Mutating a minibinder against a DUF59 domain-containing protein

The target is a DUF59 domain-containing protein from Actinomycetota.

Target sequence: MNESQIRAELNQILDPCSVVAGAPAGIEELGLVRRLSLAEGAEGLAIELTIGVTEPGCMMGASFAIRAREQLEALPGVAAVTVELDHEADWTPADIDQAYAARLATVRDARRQGVKATVS

Starting binder sequence: SKSAAIRNIREALETAIEFAEENGYNPKEKEYDGFIMSISRAFRELVLEELGSELVGEKVADFFKENKKEFRNNPDKFIKKFVELLENN

Here is the predicted structure of the unmutated complex.
Amino acid sequence: MNESQIRAELNQILDPCSVVAGAPAGIEELGLVRRLSLAEGAEGLAIELTIGVTEPGCMMGASFAIRAREQLEALPGVAAVTVELDHEADWTPADIDQAYAARLATVRDARRQGVKATVS
Amino acid sequence: SKSAAIRNIREALETAIEFAEENGYNPKEKEYDGFIMSISRAFRELVLEELGSELVGEKVADFFKENKKEFRNNPDKFIKKFVELLENN
Repeated sequence: MNESQIRAELNQILDPCSVVAGAPAGIEELGLVRRLSLAEGAEGLAIELTIGVTEPGCMMGASFAIRAREQLEALPGVAAVTVELDHEADWTPADIDQAYAARLATVRDARRQGVKATVS
Repeated sequence: SKSAAIRNIREALETAIEFAEENGYNPKEKEYDGFIMSISRAFRELVLEELGSELVGEKVADFFKENKKEFRNNPDKFIKKFVELLENN
């Protein structure tokens, strides 16, 4: 497995706040995967991962870290997963994936015009 | 209109509850408190966006804090009280 595949797996972990906003996003899309390191070993792949927070009041960080560990440990060929939660990450809105940011903007524009956007 | 905004906000809450069920958030687990408090912040912002009121947004955040048990145990009743809060402010 390569880094891109691991990031796609992590993006299946959806942020509840984005669901409330009307544009569901995974933690990779939100820029919350701050560091990802892969090392091949005799026992399989060793994964080191740092999960960030969008601001000090976000209480979901621990949940994301637990879910990330469980999901990656379940992948074939993965021998070890280490997940760190970085409370001091310097996340900004610019860290959000541009395609997702465009989708969120579309949803917000539809609300301002009094029509519901078609979202799937 | 205020009625349309309240309907949008109510629908977002119904969607968030369905999301929790579909994504394995268990009301009996500690992480469910984190889920509740996280979405309360999101609802503060949604209320500001839909109704233009920071004051009502803060009342919404307080409502989530004060009614966590009801959210867990009787979401339909929580929804009714939440809508009443919005209608009365």

All structures and effects on binding described here are computed, not measured.

The first step mutates the binder with N23W, E31Q and E49W, and predicted binding is far weaker. Originally, the binder's N23 backbone and E31 side chain both engage target R67, while its E49 forms a salt bridge with target R111. The mutant cannot be placed reliably on the target, so lost charge pairing is only a possible cause. The starting design remains the current lead.

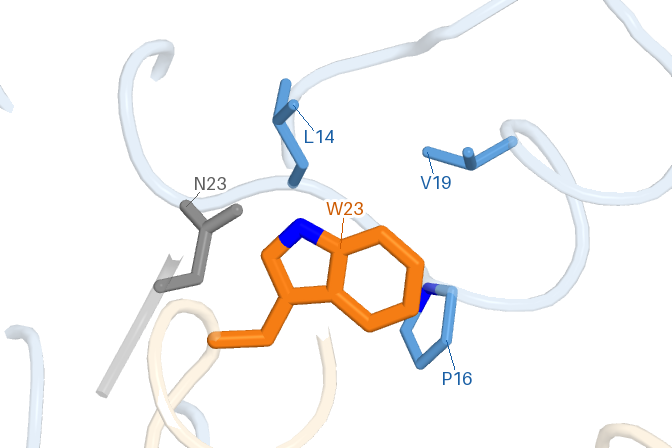
N23W near target L14, P16 and V19, with the old side chain in gray, the new one in orange and target residues in blue. In every panel, a dashed line is a polar contact in that particular model; some don't hold up in repeat predictions, and the text doesn't count them.

The second step, N8Q with A16V, is computed to be favorable. Glutamine reaches target R111, which the shorter asparagine did not hold. Valine rests against target P16, V19 and V20, where alanine only grazed the two valines, and probably covers this nonpolar patch better. The binder's S1 also gains a backbone hydrogen bond with target V115. Both mutations are carried forward.

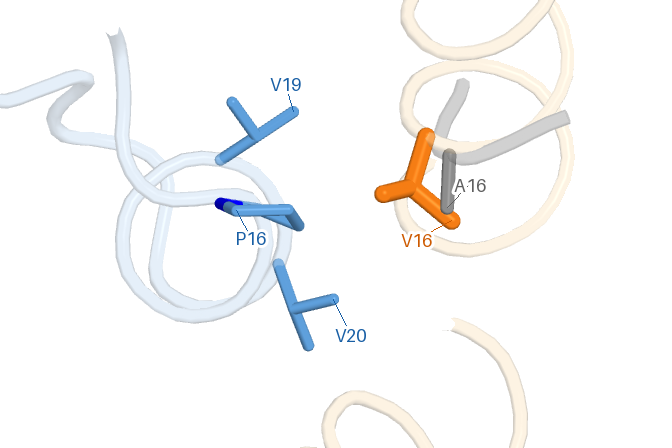
A16V beside target P16, V19 and V20.

With A4M and F35M added, predicted binding is stronger. Binder position 4 trades contact with target T118 for a light touch on G114. At position 35, methionine meets target P16 as phenylalanine did, and binder E31 now lies against target S63. Flexible methionine may fit more easily, though the contacts do not clearly explain the gain. This design becomes the current lead.

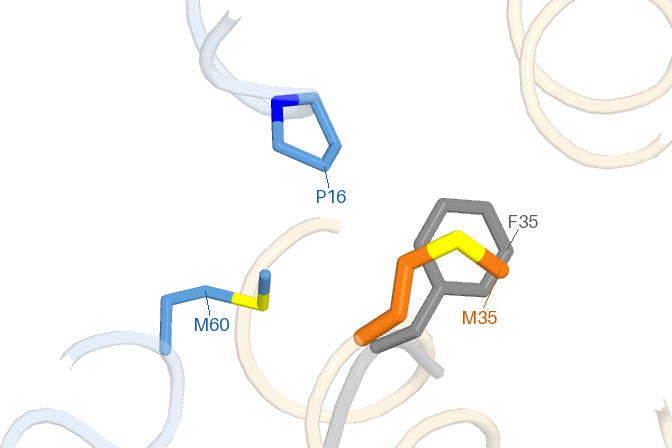
F35M with target P16 and M60.

Next come A12V, M35L and A42L, which are computed to be strongly unfavorable. Each new side chain finds target partners: V20 for position 12, P16 and M60 for position 35, and C17 and V20 for position 42. However, binder S38 loses target M60, and binder I39 loses target P16 and V20. The added bulk and branching may hold these neighbors off the surface. The mutations are dropped.

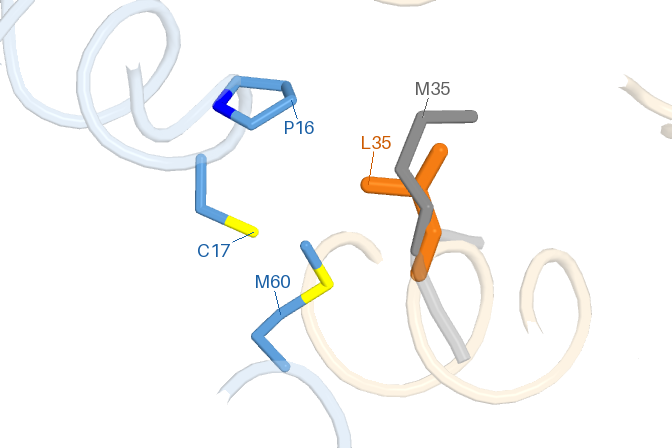
M35L among target P16, C17 and M60.

E18A and E58R leave predicted binding essentially unchanged. Neither binder position holds on to the target before or after, which probably explains why altering their charges matters so little. The current lead stands.

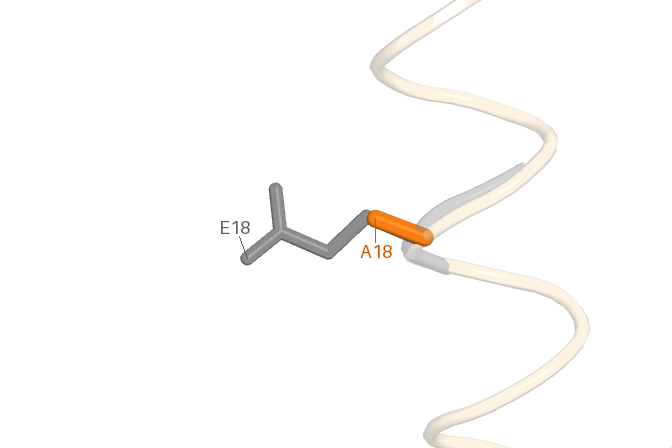
E18A, with no target residue near enough to draw.

The sixth step pairs N23S with S38I, and predicted binding is much weaker. In the current lead, the N23 backbone hydrogen-bonds to target R67, and S38 sits against target M60. Branched isoleucine may be too large for the serine's place, but no dependable model of the complex emerges to distinguish the two effects. Neither mutation is kept.

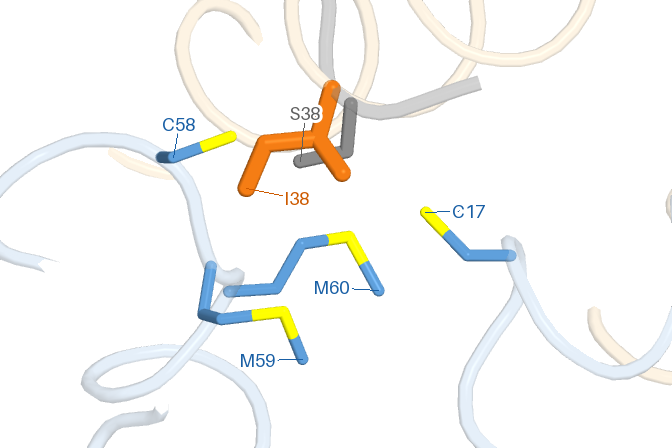
S38I near target C17, C58, M59 and M60.

Shortening two acidic side chains through E11D and E49D is computed to be neutral. Binder position 11 gives up its salt bridge with target K116, suggesting that this pair is dispensable. Position 49 keeps its bridge to target R108 and exchanges R111 for R112, so this cluster of arginines seems to offer alternative partners. The current lead is retained.

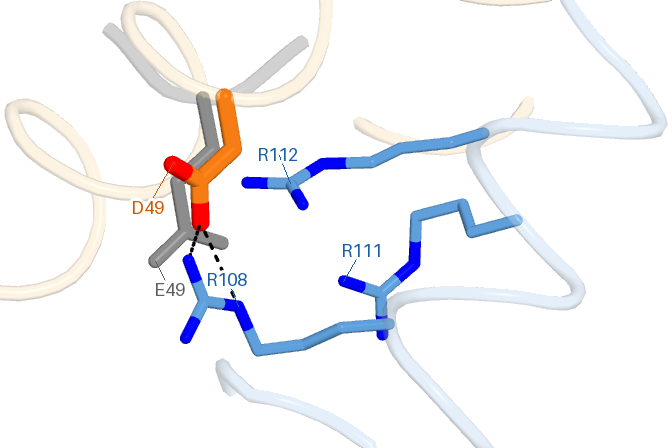
E49D facing target R108, R111 and R112.

The eighth step brings P27D, G34A and E50L, and predicted binding is stronger. Binder position 27 stays out of contact, while the new methyl group at 34 settles against target M59. Leucine at 50 replaces a salt bridge to target R111 with nonpolar contact across R111, R112 and V115. Arginine has a hydrocarbon stem beneath its charged tip, which may be why leucine suits this basic helix. Elsewhere, binder A5 meets target V115, binder L46 meets target R111, and binder Y25 hydrogen-bonds to the target's L14 backbone, although binder V16 and E49 lose some contact. All three mutations enter the current lead, their separate contributions unresolved.

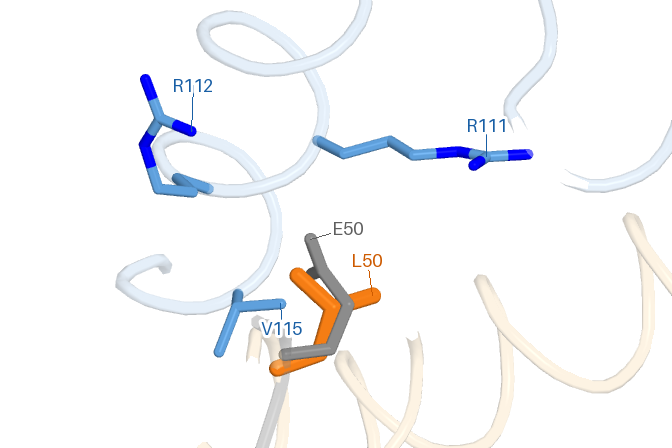
E50L beside target R111, R112 and V115.

Q8L together with R41E makes no appreciable difference to predicted binding. Leucine leans on target R111 as glutamine did, suggesting that the amide is unnecessary, though binder L46 slips off that arginine. Binder position 41 has no persistent partner with either charge. The pair is set aside.

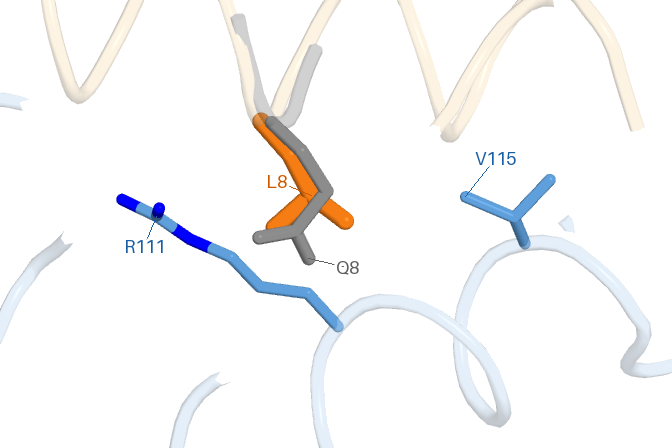
Q8L with target R111 and V115.

The combination of A12L, G24Y and L46Y is computed to be highly unfavorable. Locally it looks productive: leucine reaches target V20, tyrosine 46 keeps target R111, and tyrosine 24 hydrogen-bonds to the target's L14 backbone while touching its P16, M60 and R67. Yet the binder moves, and its S1, M4 and A5 all leave target V115. The larger side chains may win their contacts at the expense of the overall fit, and none is adopted.

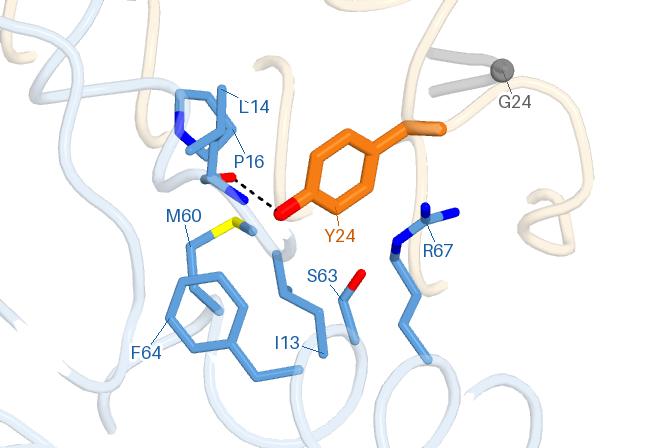
G24Y among target residues including L14, P16, M60 and R67.

In the eleventh step, E31F, A34S and L50E make predicted binding far weaker. Phenylalanine contacts target M60 and S63 but cannot reproduce glutamate's hydrogen bond to S63 or salt bridge with target R67. Serine adds a hydrogen bond to the target's M59 backbone, and glutamate at 50 swaps leucine's broad contact for a bridge to target R111. The binder is again displaced, its N-terminus releasing target V115. Any of these changes could contribute, and the current lead stays.

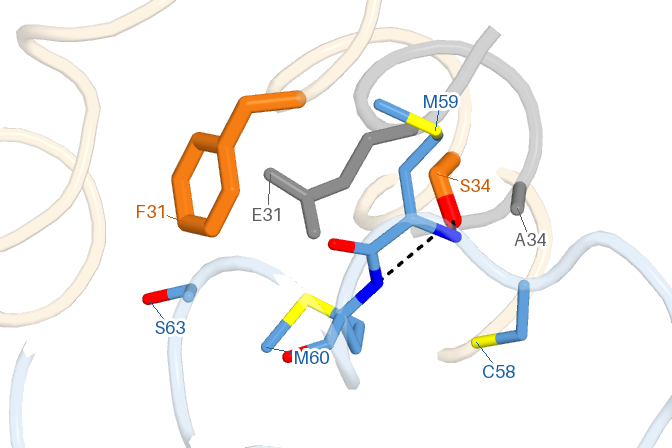
E31F and A34S near target C58, M59, M60 and S63, with the old binder superimposed on the new pose.

Predicted binding holds about level after D27E, S38A and K65I. Binder positions 27 and 65 have no lasting target partners, and alanine at 38 touches target M60 just as serine did. The hydroxyl therefore appears unnecessary there. These mutations are not carried forward.

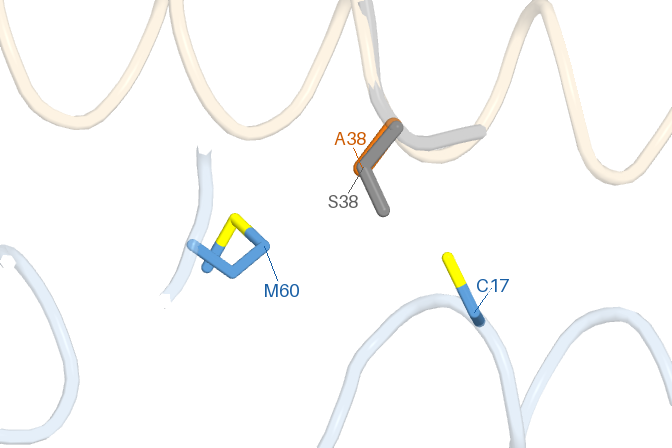
S38A beside target C17 and M60.

Y25E, M35W and F43W are computed to be very unfavorable. Glutamate at 25 forms a salt bridge with target R67, but forfeits the tyrosine's hydrogen bond to the target's L14 backbone and its packing against P16, M60 and R67. The tryptophans keep their predecessors' partners, target P16 and V20, and the one at 35 adds target M60. Meanwhile, binder N23 and L46 lose their holds on target R67 and R111. Both the missing ring and crowding are plausible causes, and the set is discarded.

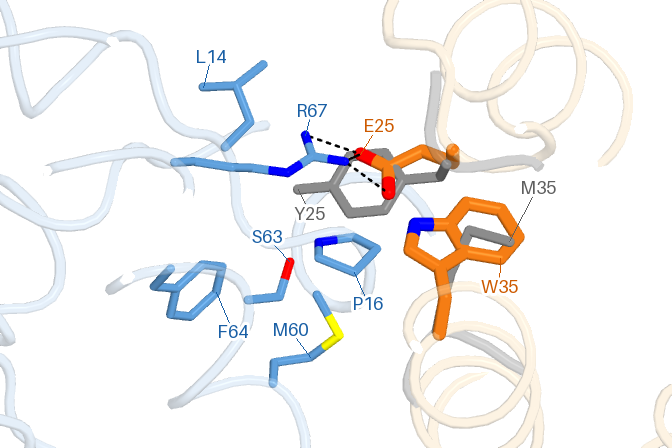
Y25E and M35W with target residues including L14, P16, M60 and R67.

The fourteenth step introduces M4E, F19Y and L50E, giving weaker predicted binding. Glutamate at 4 keeps target V115 and adds T118. Tyrosine at 19 hydrogen-bonds to the target's L14 backbone but leaves P16, and binder Y25 loses its own bond to L14, as though the tyrosines compete. Position 50 again gives up target R112 and V115 for a salt bridge with R111. The current lead is unchanged.

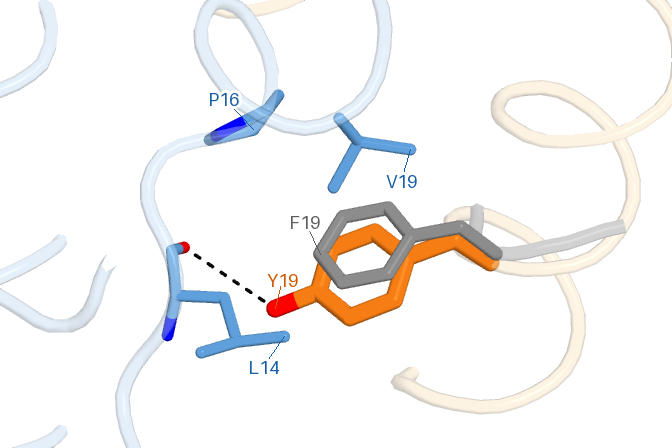
F19Y near target L14, P16 and V19.

The binder mutations S3A, S38A and E70L are computed to have little effect. Positions 3 and 70 lie outside the interface, and alanine at 38 again preserves contact with target M60. A salt bridge appears between binder R41 and target E55 without evident benefit, so the current lead stands.

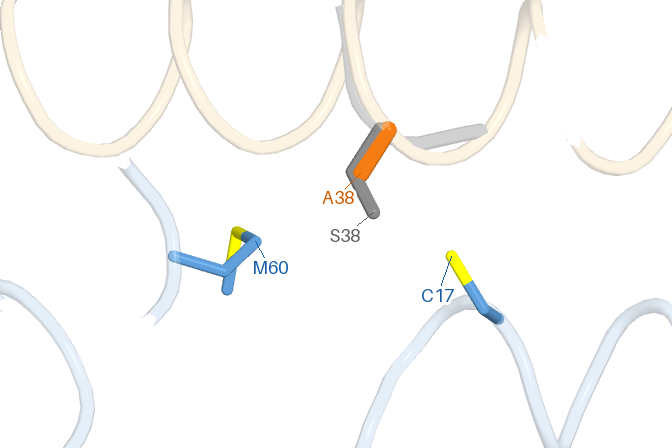
S38A with target C17 and M60.

With S1F, E31D and E49D, predicted binding is weaker. Phenylalanine only brushes target V115, and the backbone hydrogen bond there is gone. Aspartate at 31 keeps the polar links to target S63 and R67 but loses the packing against S63, while aspartate at 49 retains target R112 and loses R108. Since E49D was tolerated earlier, the other two mutations are likelier causes, though neither is tested alone. None is kept.

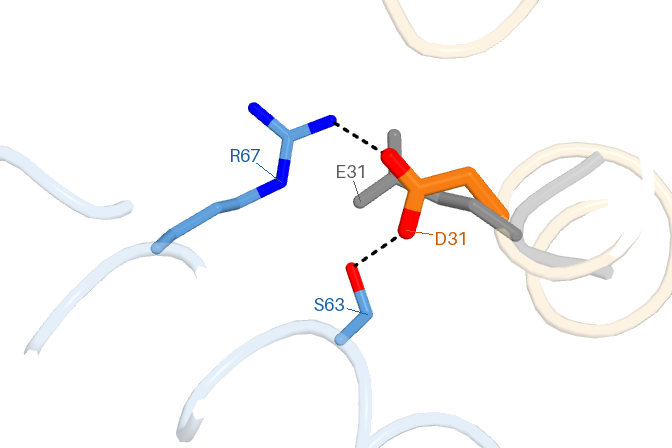
E31D facing target S63 and R67.

F19I, S38D and A42M together are computed to be strongly unfavorable. Isoleucine holds target L14 and P16 but loses V19. Aspartate hydrogen-bonds to the target's M60 backbone in place of serine's packing, and methionine extends beyond target C17 and V20 to A21. The binder repositions, and its S1, M4 and A5 part from target V115, perhaps because positions 38 and 42 have little spare room. These mutations are rejected.

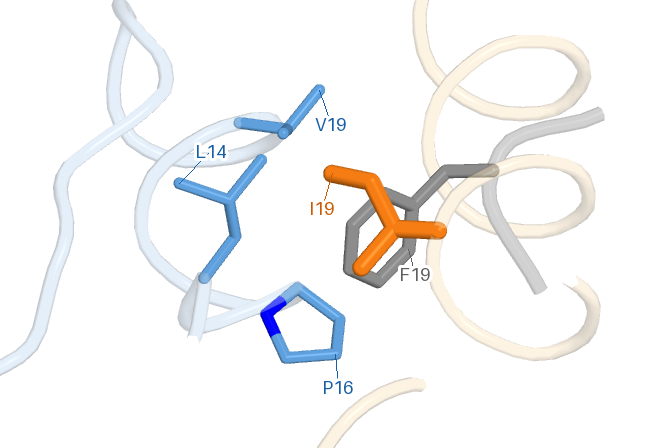
F19I beside target L14, P16 and V19.

The best design overall comes from the eighth step and carries A4M, N8Q, A16V, P27D, G34A, F35M and E50L. Its interface is modelled with confidence, and its predicted binding is far stronger than that of the starting design.

Final binder sequence: SKSMAIRQIREALETVIEFAEENGYNDKEKEYDAMIMSISRAFRELVLELLGSELVGEKVADFFKENKKEFRNNPDKFIKKFVELLENN

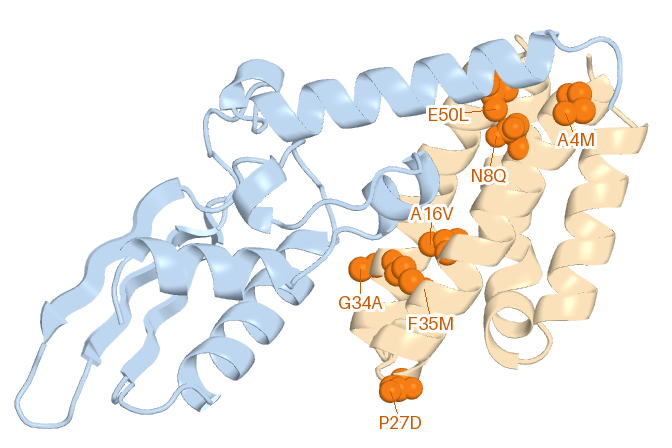
The final complex, with the target in pale blue, the binder in pale orange and side chains that differ from the start as orange spheres.

The predictions favor a binder that covers the target's nonpolar L14, P16, V19, V20, M59 and M60 with closely fitted side chains. Binder V16, F19, M35, I39 and F43 supply the hydrophobic surface, alongside small residues at 34, 38 and 42. Beside this patch, they favor tyrosine at binder position 25, bonded to the target's L14 backbone, and glutamate at 31, paired with target S63 and R67. Along the target helix from R108 to V115, the preferred binder offers leucines at 46 and 50, an acidic residue at 49, glutamine or leucine at 8, and an N-terminus that hydrogen-bonds to the V115 backbone.

Because the mutations come in groups, each of these preferences is an inference. With that limit, the predictions argue against enlarging binder positions 12, 38 and 42, replacing its F19, Y25 or E31, or returning position 50 to glutamate. They also disfavor new local contacts that come with the binder's N-terminus lifting away from target V115.